Biochemist: The target is a PIN domain-containing protein from Brevundimonas: MIHLDTQVVAWLYLRKTKNLSDVAKRLLRRSGAPVISPLVVVELEILTELGRINPPSVPDMIAALEDQIGLVQSDASMSAVAQAACRFGWTRDPFDRLIVANAMADGARLITADQMILRHFDQAVW

The starting nanobody, numbered sequentially like the target, is: QVQLVESGGGLVQPGGSLRLSCAASGRGFEKYTINWVRQPPGKGLEWVSGIYYRNNFQVYADSVEGRFTIIRDNDKKMVYLQMTSLKTEDTAVYYCAKDPLKPLLGGDGLHSEGQGTQVTVSS

This is the structural model for those sequences.
């Protein structure tokens, strides 16, 4: 099972696949449906509100990636994700923390270019 | 199934403009994300631009952003690529294709069914 962080989702939607590592590309080709935390959707909405990304809507963005690569959202319970988020303290960024915790709750690897996550989360890959 | 045919290529000088056309036939065109890909001389296929069928959202490769505009007309079953400020590195055979996201991840190559249309940018 492979999770994606917010940046990877944005790059896939914008077709900026040259920003992906060779490892990330291989995992996306060979793995089943990629998974996101529902917190990735919230972060995309905030980034859209801030003007950092400009999709027509985040629901359309998610629907497009579901159609093209089978993207699905994690159904891990909020309490399981919160419990996982309380087991580490190397980040105080709430989105990074909850997205990593959601990957932990699903027993999944996380595709991310974030160096802090790569350094501290054993299942982070790039 | 949808069939795509490219046209509108030609010889232009650097800084010139050209509009490529992609004519679709068959059914289901309005439900496909359509893309332009190009093959420069002696190189593999390179993605240029795409237009999502949902809300006609446009995406561009960094190398063409700000210079190229992709346009979709579902009533006429046409997609266009309006190219401006052309550079010699834009010289290629241009193809339109259905959404190539999986091939862009380095698996199977990009696919088109047409012959493509040649664009040559030289003085």
């Amino acid at each position: 099972m492979i999770h994606l962080d917010t940046q990877v989702v944005a790059w896939l939607y914008l077709r900026k696949t040259k920003n992906l590592s060779d490892v990330a590309k291989r995992l996306l080709r060979r793995s089943g449906a990629p998974v996101i935390s529902p917190l990735v959707v919230v972060e995309l909405e905030i980034l859209t509100e801030l003007g950092r990304i400009n999709p027509p809507s985040v629901p359309d963005m998610i629907a497009a990636l579901e159609d093209q690569i089978g993207l699905v959202q994690s159904d891990a319970s909020m309490s399981a994700v919160a419990q996982a988020a309380c087991r580490f303290g190397w980040t105080r960024d709430p989105f990074d923390r909850l997205i990593v915790a959601n990957a932990m709750a699903d027993g999944a690897r996380l595709i991310t270019a974030d160096q802090m996550i790569l350094r501290h989360f054993d299942q982070a890959v790039w | 199934q949808v069939q795509l045919v490219e046209s509108g290529g030609g010889l232009v000088q650097p800084g010139g403009s050209l509009r490529l056309s992609c004519a679709a036939s068959g059914r289901g065109f309005e439900k496909y994300t359509i893309n332009w890909v190009r093959q420069p001389p002696g190189k593999g296929l390179e993605w240029v631009s795409g237009i999502y069928y949902r809300n006609n959202f446009q995406v561009y490769a960094d190398s063409v952003e700000g210079r190229f505009t992709i346009i979709r007309d579902n009533d006429k079953k046409m997609v266009y690529l309006q190219m401006t400020s052309l550079k010699t590195e834009d010289t290629a055979v241009y193809y339109c294709a259905k959404d190539p996201l999986k091939p862009l991840l380095g698996g199977d190559g990009l696919h088109s069914e047409g012959q493509g249309t040649q664009v040559t940018v030289s003085s």

Structural biologist: All structures and binding outcomes here are computed predictions; none comes from an experiment.

Biochemist: What does Y52S+R54H do to the nanobody?

Structural biologist: Its Tyr52 hydrogen-bonds to the target's Arg15 and Tyr13 backbone and touches Ala64; its Arg54 meets target Ala63 and forms a salt bridge with Asp67. The mutant is predicted to be very harmful, so the starting design remains our reference. No reliable pose emerges, perhaps because shorter side chains cannot reach those partners.

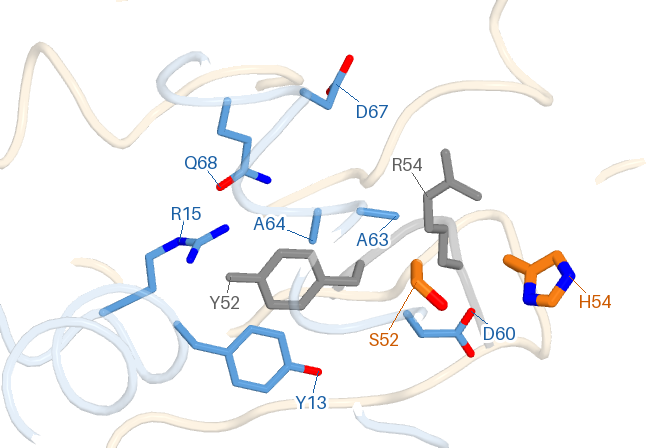
Y52S+R54H, with old side chains gray, new ones orange, and target residues including Tyr13, Arg15 and Asp67 blue. Dashes in these pictures mark polar contacts in a single prediction; the description keeps to bonds found in a majority of the models.

Biochemist: And G106S+G107E?

Structural biologist: Both glycines only graze target Arg29. The pair is predicted to be helpful and enters the reference. Contact stays marginal, though glutamate's negative charge may suit the nearby arginine.

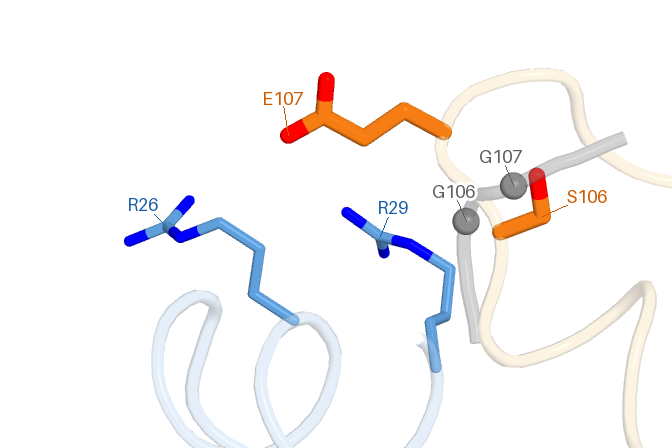
G106S+G107E near target Arg26 and Arg29, with the old binder laid onto the new pose.

Biochemist: What about K102L?

Structural biologist: Binder Lys102 rests against target Ile69. The change is predicted to be harmless but brings no gain, so it is not kept. Leucine preserves that contact, plausibly standing in for lysine's hydrocarbon stem, and binder Ser106 settles against target Arg29.

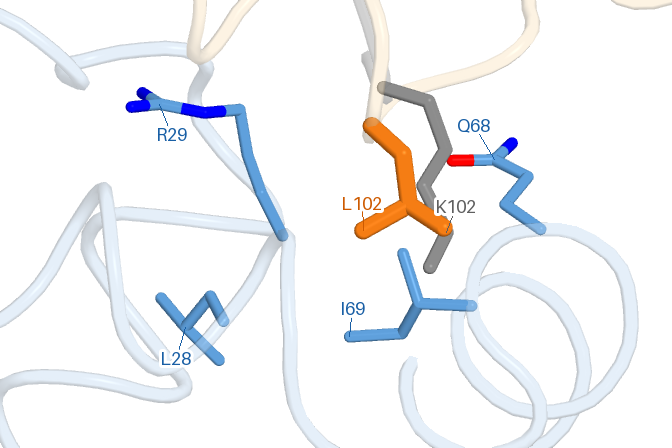
K102L beside target Leu28, Arg29, Gln68 and Ile69.

Biochemist: How does N55Y+L101F+S106M fare?

Structural biologist: Binder Asn55 touches target Pro56 and hydrogen-bonds to Asp60, Leu101 nestles against target Arg15, Gln68 and Ile69, and Ser106 skims target Arg29. This combination is predicted to be severely harmful. It yields no dependable pose; the larger side chains may crowd the interface.

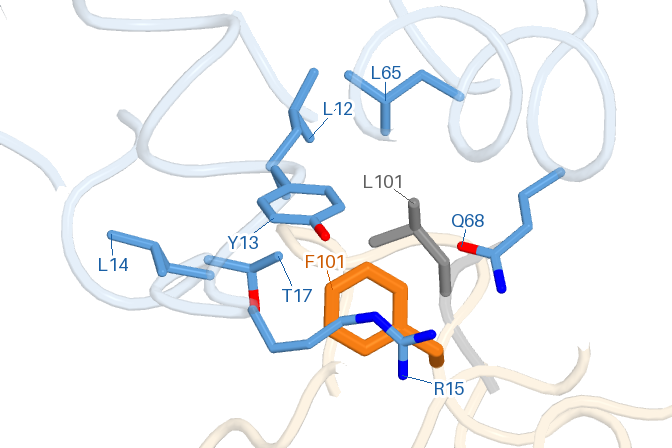
L101F laid onto the earlier design's pose, near target Leu12, Arg15, Leu65 and Gln68.

Biochemist: And K102S+S106W?

Structural biologist: Binder Lys102 leans on target Ile69, while Ser106 hardly reaches target Arg29. Together the changes are predicted to be very harmful. The binder's placement becomes uncertain, possibly through lost packing, tryptophan's bulk, or both.

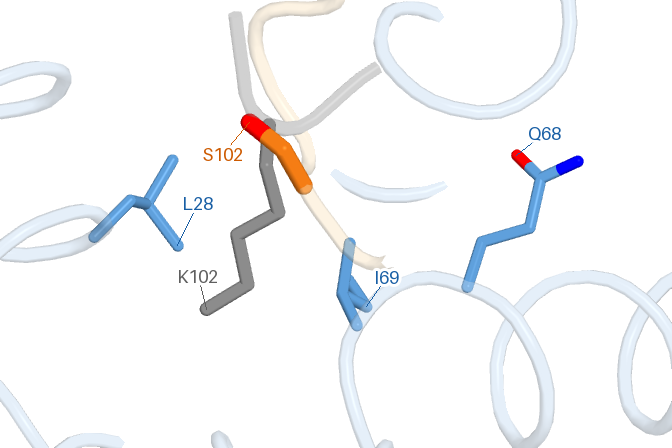
K102S near target Leu28, Gln68 and Ile69.

Biochemist: What happens with Y53G+N55G+S106D?

Structural biologist: Binder Tyr53 hydrogen-bonds to target Asp67, Asn55 engages target Pro56 and Asp60, and Ser106 brushes target Arg29. The mutant is predicted to be strongly harmful. No convincing complex forms in the model. Glycine adds backbone freedom, so two close together might loosen this binding loop.

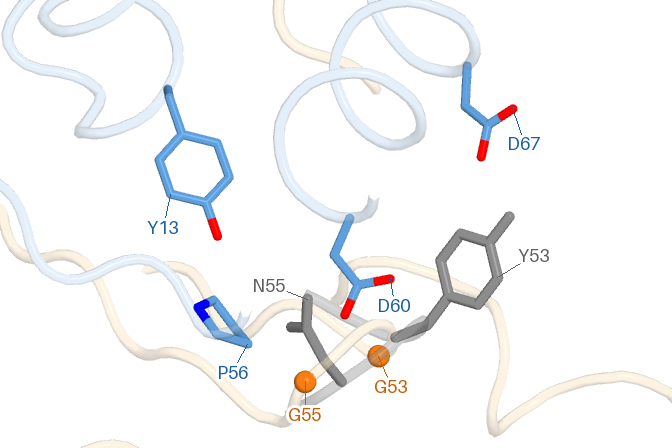
Y53G+N55G near target Tyr13, Pro56, Asp60 and Asp67.

Biochemist: What of P103E?

Structural biologist: Binder Pro103 has no consistent contact with the target. Replacing it is predicted to be helpful, and this mutant becomes the reference. Glutamate finds no lasting partner either, so contacts don't explain the gain.

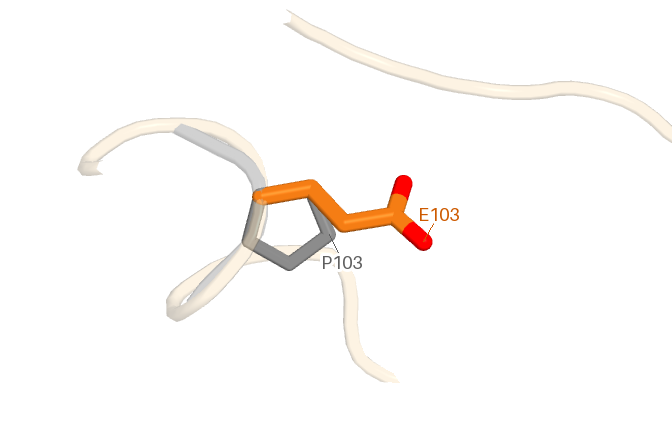
P103E, with no target residue close enough to draw.

Biochemist: And K102Y?

Structural biologist: Binder Lys102 still lies against target Ile69. Tyrosine here is predicted to be harmful. It leaves Ile69 and only grazes target Arg29, suggesting that the rigid ring fits this spot poorly.

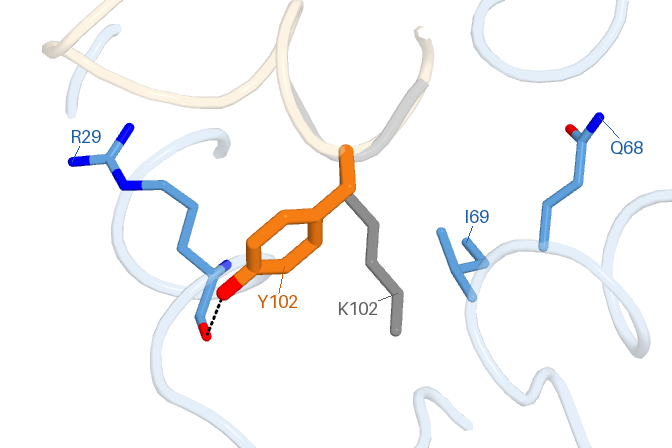
K102Y near target Arg29, Gln68 and Ile69.

Biochemist: How about N55W+F57W+D99Y?

Structural biologist: Binder Asn55 contacts target Pro56 and Asp60; Phe57 covers target Tyr13, Leu14, Pro55 and Pro56; and Asp99 hydrogen-bonds to target Gln68. The set is predicted to be very harmful. There is no trustworthy pose, perhaps because large rings overfill the site while displacing polar contacts.

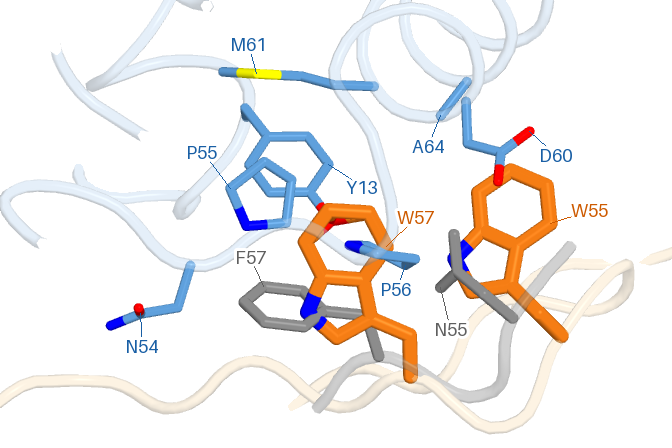
N55W+F57W among target residues including Tyr13, Pro55, Pro56 and Asp60.

Biochemist: What does K102P+E107D do?

Structural biologist: Binder Lys102 touches target Ile69, and in the current reference Glu107 lies along target Arg29, forming a salt bridge. These changes are predicted to be harmful. Proline loses Ile69 and merely brushes target Gln68, while aspartate keeps the bridge without the packing. Either loss could matter.

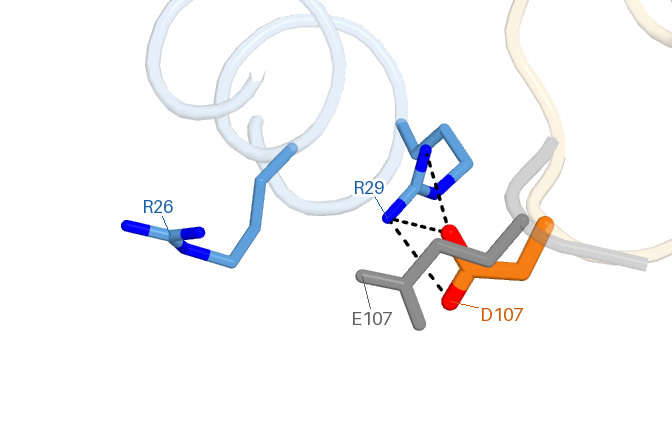
E107D near target Arg26 and Arg29.

Biochemist: And K102M?

Structural biologist: Again the binder's lysine sits on target Ile69. Swapping in methionine is predicted to be harmful. It touches the same residue, so the contacts offer no explanation.

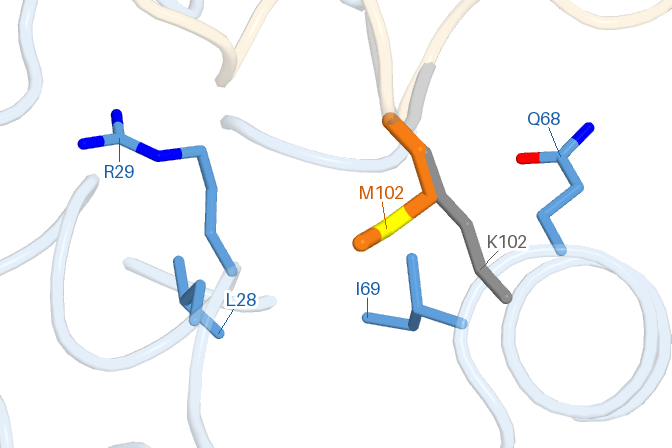
K102M beside target Leu28, Arg29, Gln68 and Ile69.

Biochemist: What about N55D+P100V+K102L?

Structural biologist: Binder Asn55 meets target Pro56 and Asp60, Pro100 skims target Arg15, and Lys102 contacts target Ile69. The combination is predicted to be helpful, and all three join the reference. Binder Asp55 hydrogen-bonds to target Tyr13 and rests against Pro56 and Asp60, despite the latter's like charge. Val100 has no stable partner, and Leu102 retains target Ile69. The new hydrogen bond may contribute, but this mutant doesn't isolate it.

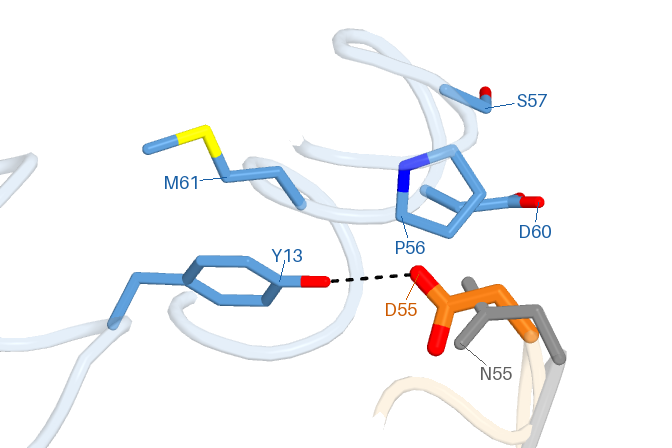
N55D among target residues including Tyr13, Pro56 and Asp60.

Biochemist: How does L104F+S106R compare?

Structural biologist: Binder Leu104 lies against target Arg15 and Thr17, and Ser106 grazes target Arg29. The pair is predicted to be harmful. Phe104 keeps only target Arg15, Arg106 presses on target Arg29, and binder Leu105 loses target Leu12. Reduced packing or neighbouring positive charges could be responsible.

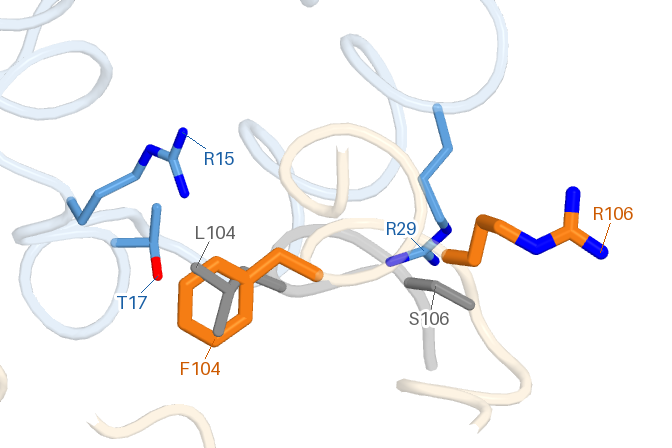
L104F+S106R near target Arg15, Thr17 and Arg29.

Biochemist: And V59Y+L101R?

Structural biologist: Binder Val59 touches target Leu14 and Arg15, while Leu101 meets target Arg15, Gln68 and Ile69. Changing both is predicted to be severely harmful. No credible pose remains; added bulk and positive charge around target Arg15 are plausible causes.

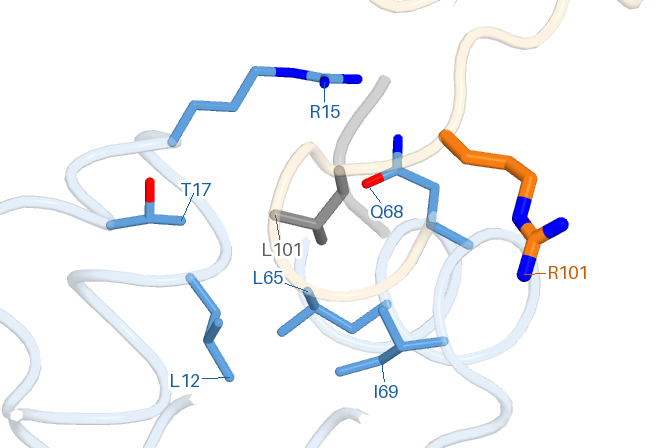
L101R among target residues including Leu12, Arg15, Gln68 and Ile69.

Biochemist: What comes of R54I+L105F?

Structural biologist: Binder Arg54 contacts target Ala63 and Ala64 and pairs with Asp67; Leu105 touches target Leu12, Thr17 and Leu28. The mutant is predicted to be harmless, about level with the reference, which stays. Ile54 lies against target Asp60, Ala63 and Asp67. Phe105 adds target Leu20, Lys25 and Arg29, with a backbone hydrogen bond to that arginine, and several contacts shift elsewhere. Broader packing may offset the lost salt bridge.

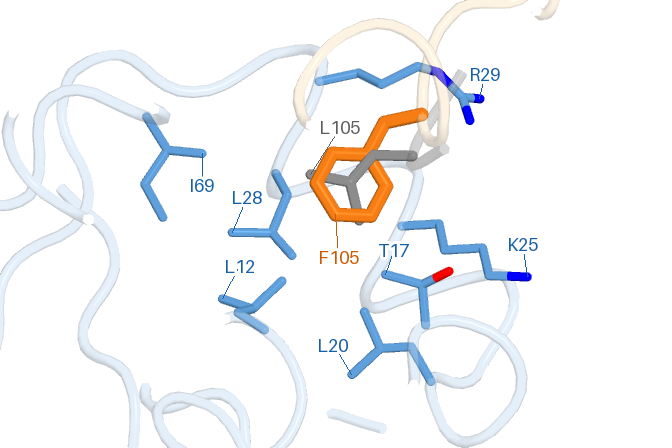
L105F among target residues including Leu12, Leu20, Lys25 and Leu28.

Biochemist: And Y53S+S106A+H111T?

Structural biologist: Binder Tyr53 hydrogen-bonds to target Asp67, Ser106 brushes target Arg29, and His111 has no regular partner. This set is predicted to be helpful and is carried into the reference. Ser53 gives up the bond, Ala106 stays peripheral, and Thr111 makes no steady contact. Target Leu12 now meets binder Leu101 instead of Leu105, binder Leu104 leaves target Arg15, and the charges of binder Asp55 and target Asp60 separate. Repacking or eased repulsion may help, though no single change can be credited.

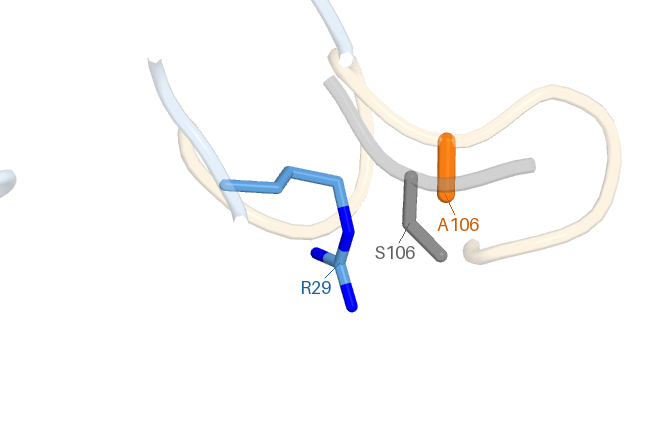
S106A beside target Arg29.

Biochemist: What about D55N+V100I+L102R?

Structural biologist: Binder Asp55 engages target Tyr13, Pro56 and Asp60, Val100 skims target Gln68, and Leu102 rests on target Ile69. Together the changes are predicted to be harmful. Asn55 keeps only target Pro56, Ile100 lacks a stable contact, and binder Leu105 loses target Thr17 and Arg29. These losses may outweigh the gains, which include a hydrogen bond from Arg102 to the target's Gln68 backbone and a salt bridge from Glu107 to target Arg29.

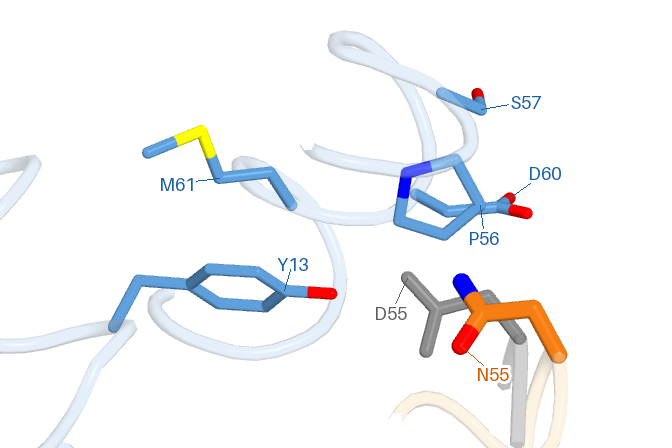
D55N near target residues including Tyr13, Pro56 and Asp60.

Biochemist: And D55N+L102F+A106S?

Structural biologist: Binder Asp55 hydrogen-bonds to target Tyr13, Leu102 touches target Ile69, and Ala106 grazes target Arg29. This mutant is predicted to be harmful. Asn55 bonds to target Asp60 instead, Phe102 moves to target Arg29, and Ser106 remains marginal. Binder Asp99 also loses target Gln68, and Leu101 loses target Leu12, so the cost may be spread over several sites.

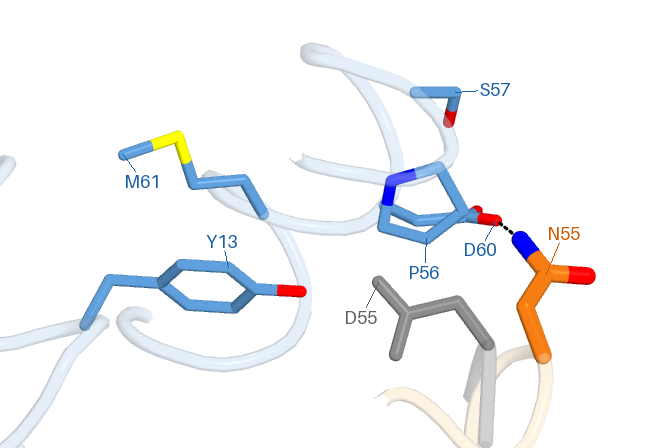
D55N with target Tyr13, Pro56, Ser57, Asp60 and Met61.

Biochemist: Which design is best overall?

Structural biologist: The one carrying Y53S+N55D+P100V+K102L+P103E+G106A+G107E+H111T is predicted to be far better than the start, with a confidently modelled interface: QVQLVESGGGLVQPGGSLRLSCAASGRGFEKYTINWVRQPPGKGLEWVSGIYSRDNFQVYADSVEGRFTIIRDNDKKMVYLQMTSLKTEDTAVYYCAKDVLLELLAEDGLTSEGQGTQVTVSS

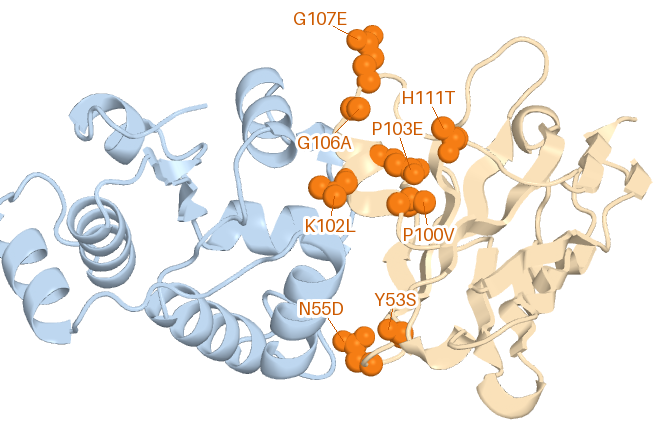
The final complex, with the target pale blue, the binder pale orange, and side chains that differ from the start as orange spheres.

Biochemist: So what does this target want from a binder?

Structural biologist: The predictions favor aromatic and aliphatic side chains around target Tyr13, Leu14 and Arg15, supplied by binder Trp47, Tyr52, Phe57, Val59 and Leu101. Polar contacts surround them: binder Asp55, Asp62, Arg54 and Asp99 meet target Tyr13, Lys16, Asp67 and Gln68, respectively, although Arg54 can give way to isoleucine alongside L105F.

On the binder's long loop, they favor leucine or lysine at 102 against target Ile69, glutamate at 103, a hydrophobic residue at 105 against target Leu28, and a small residue at 106 with glutamate at 107 near target Arg29.

They disfavor tyrosine or methionine at 102. They also argue against shrinking binder Tyr52 or enlarging positions 55, 57, 59, 99, 101 and 106, though those warnings rest on combined changes, so the blame at any one position is uncertain.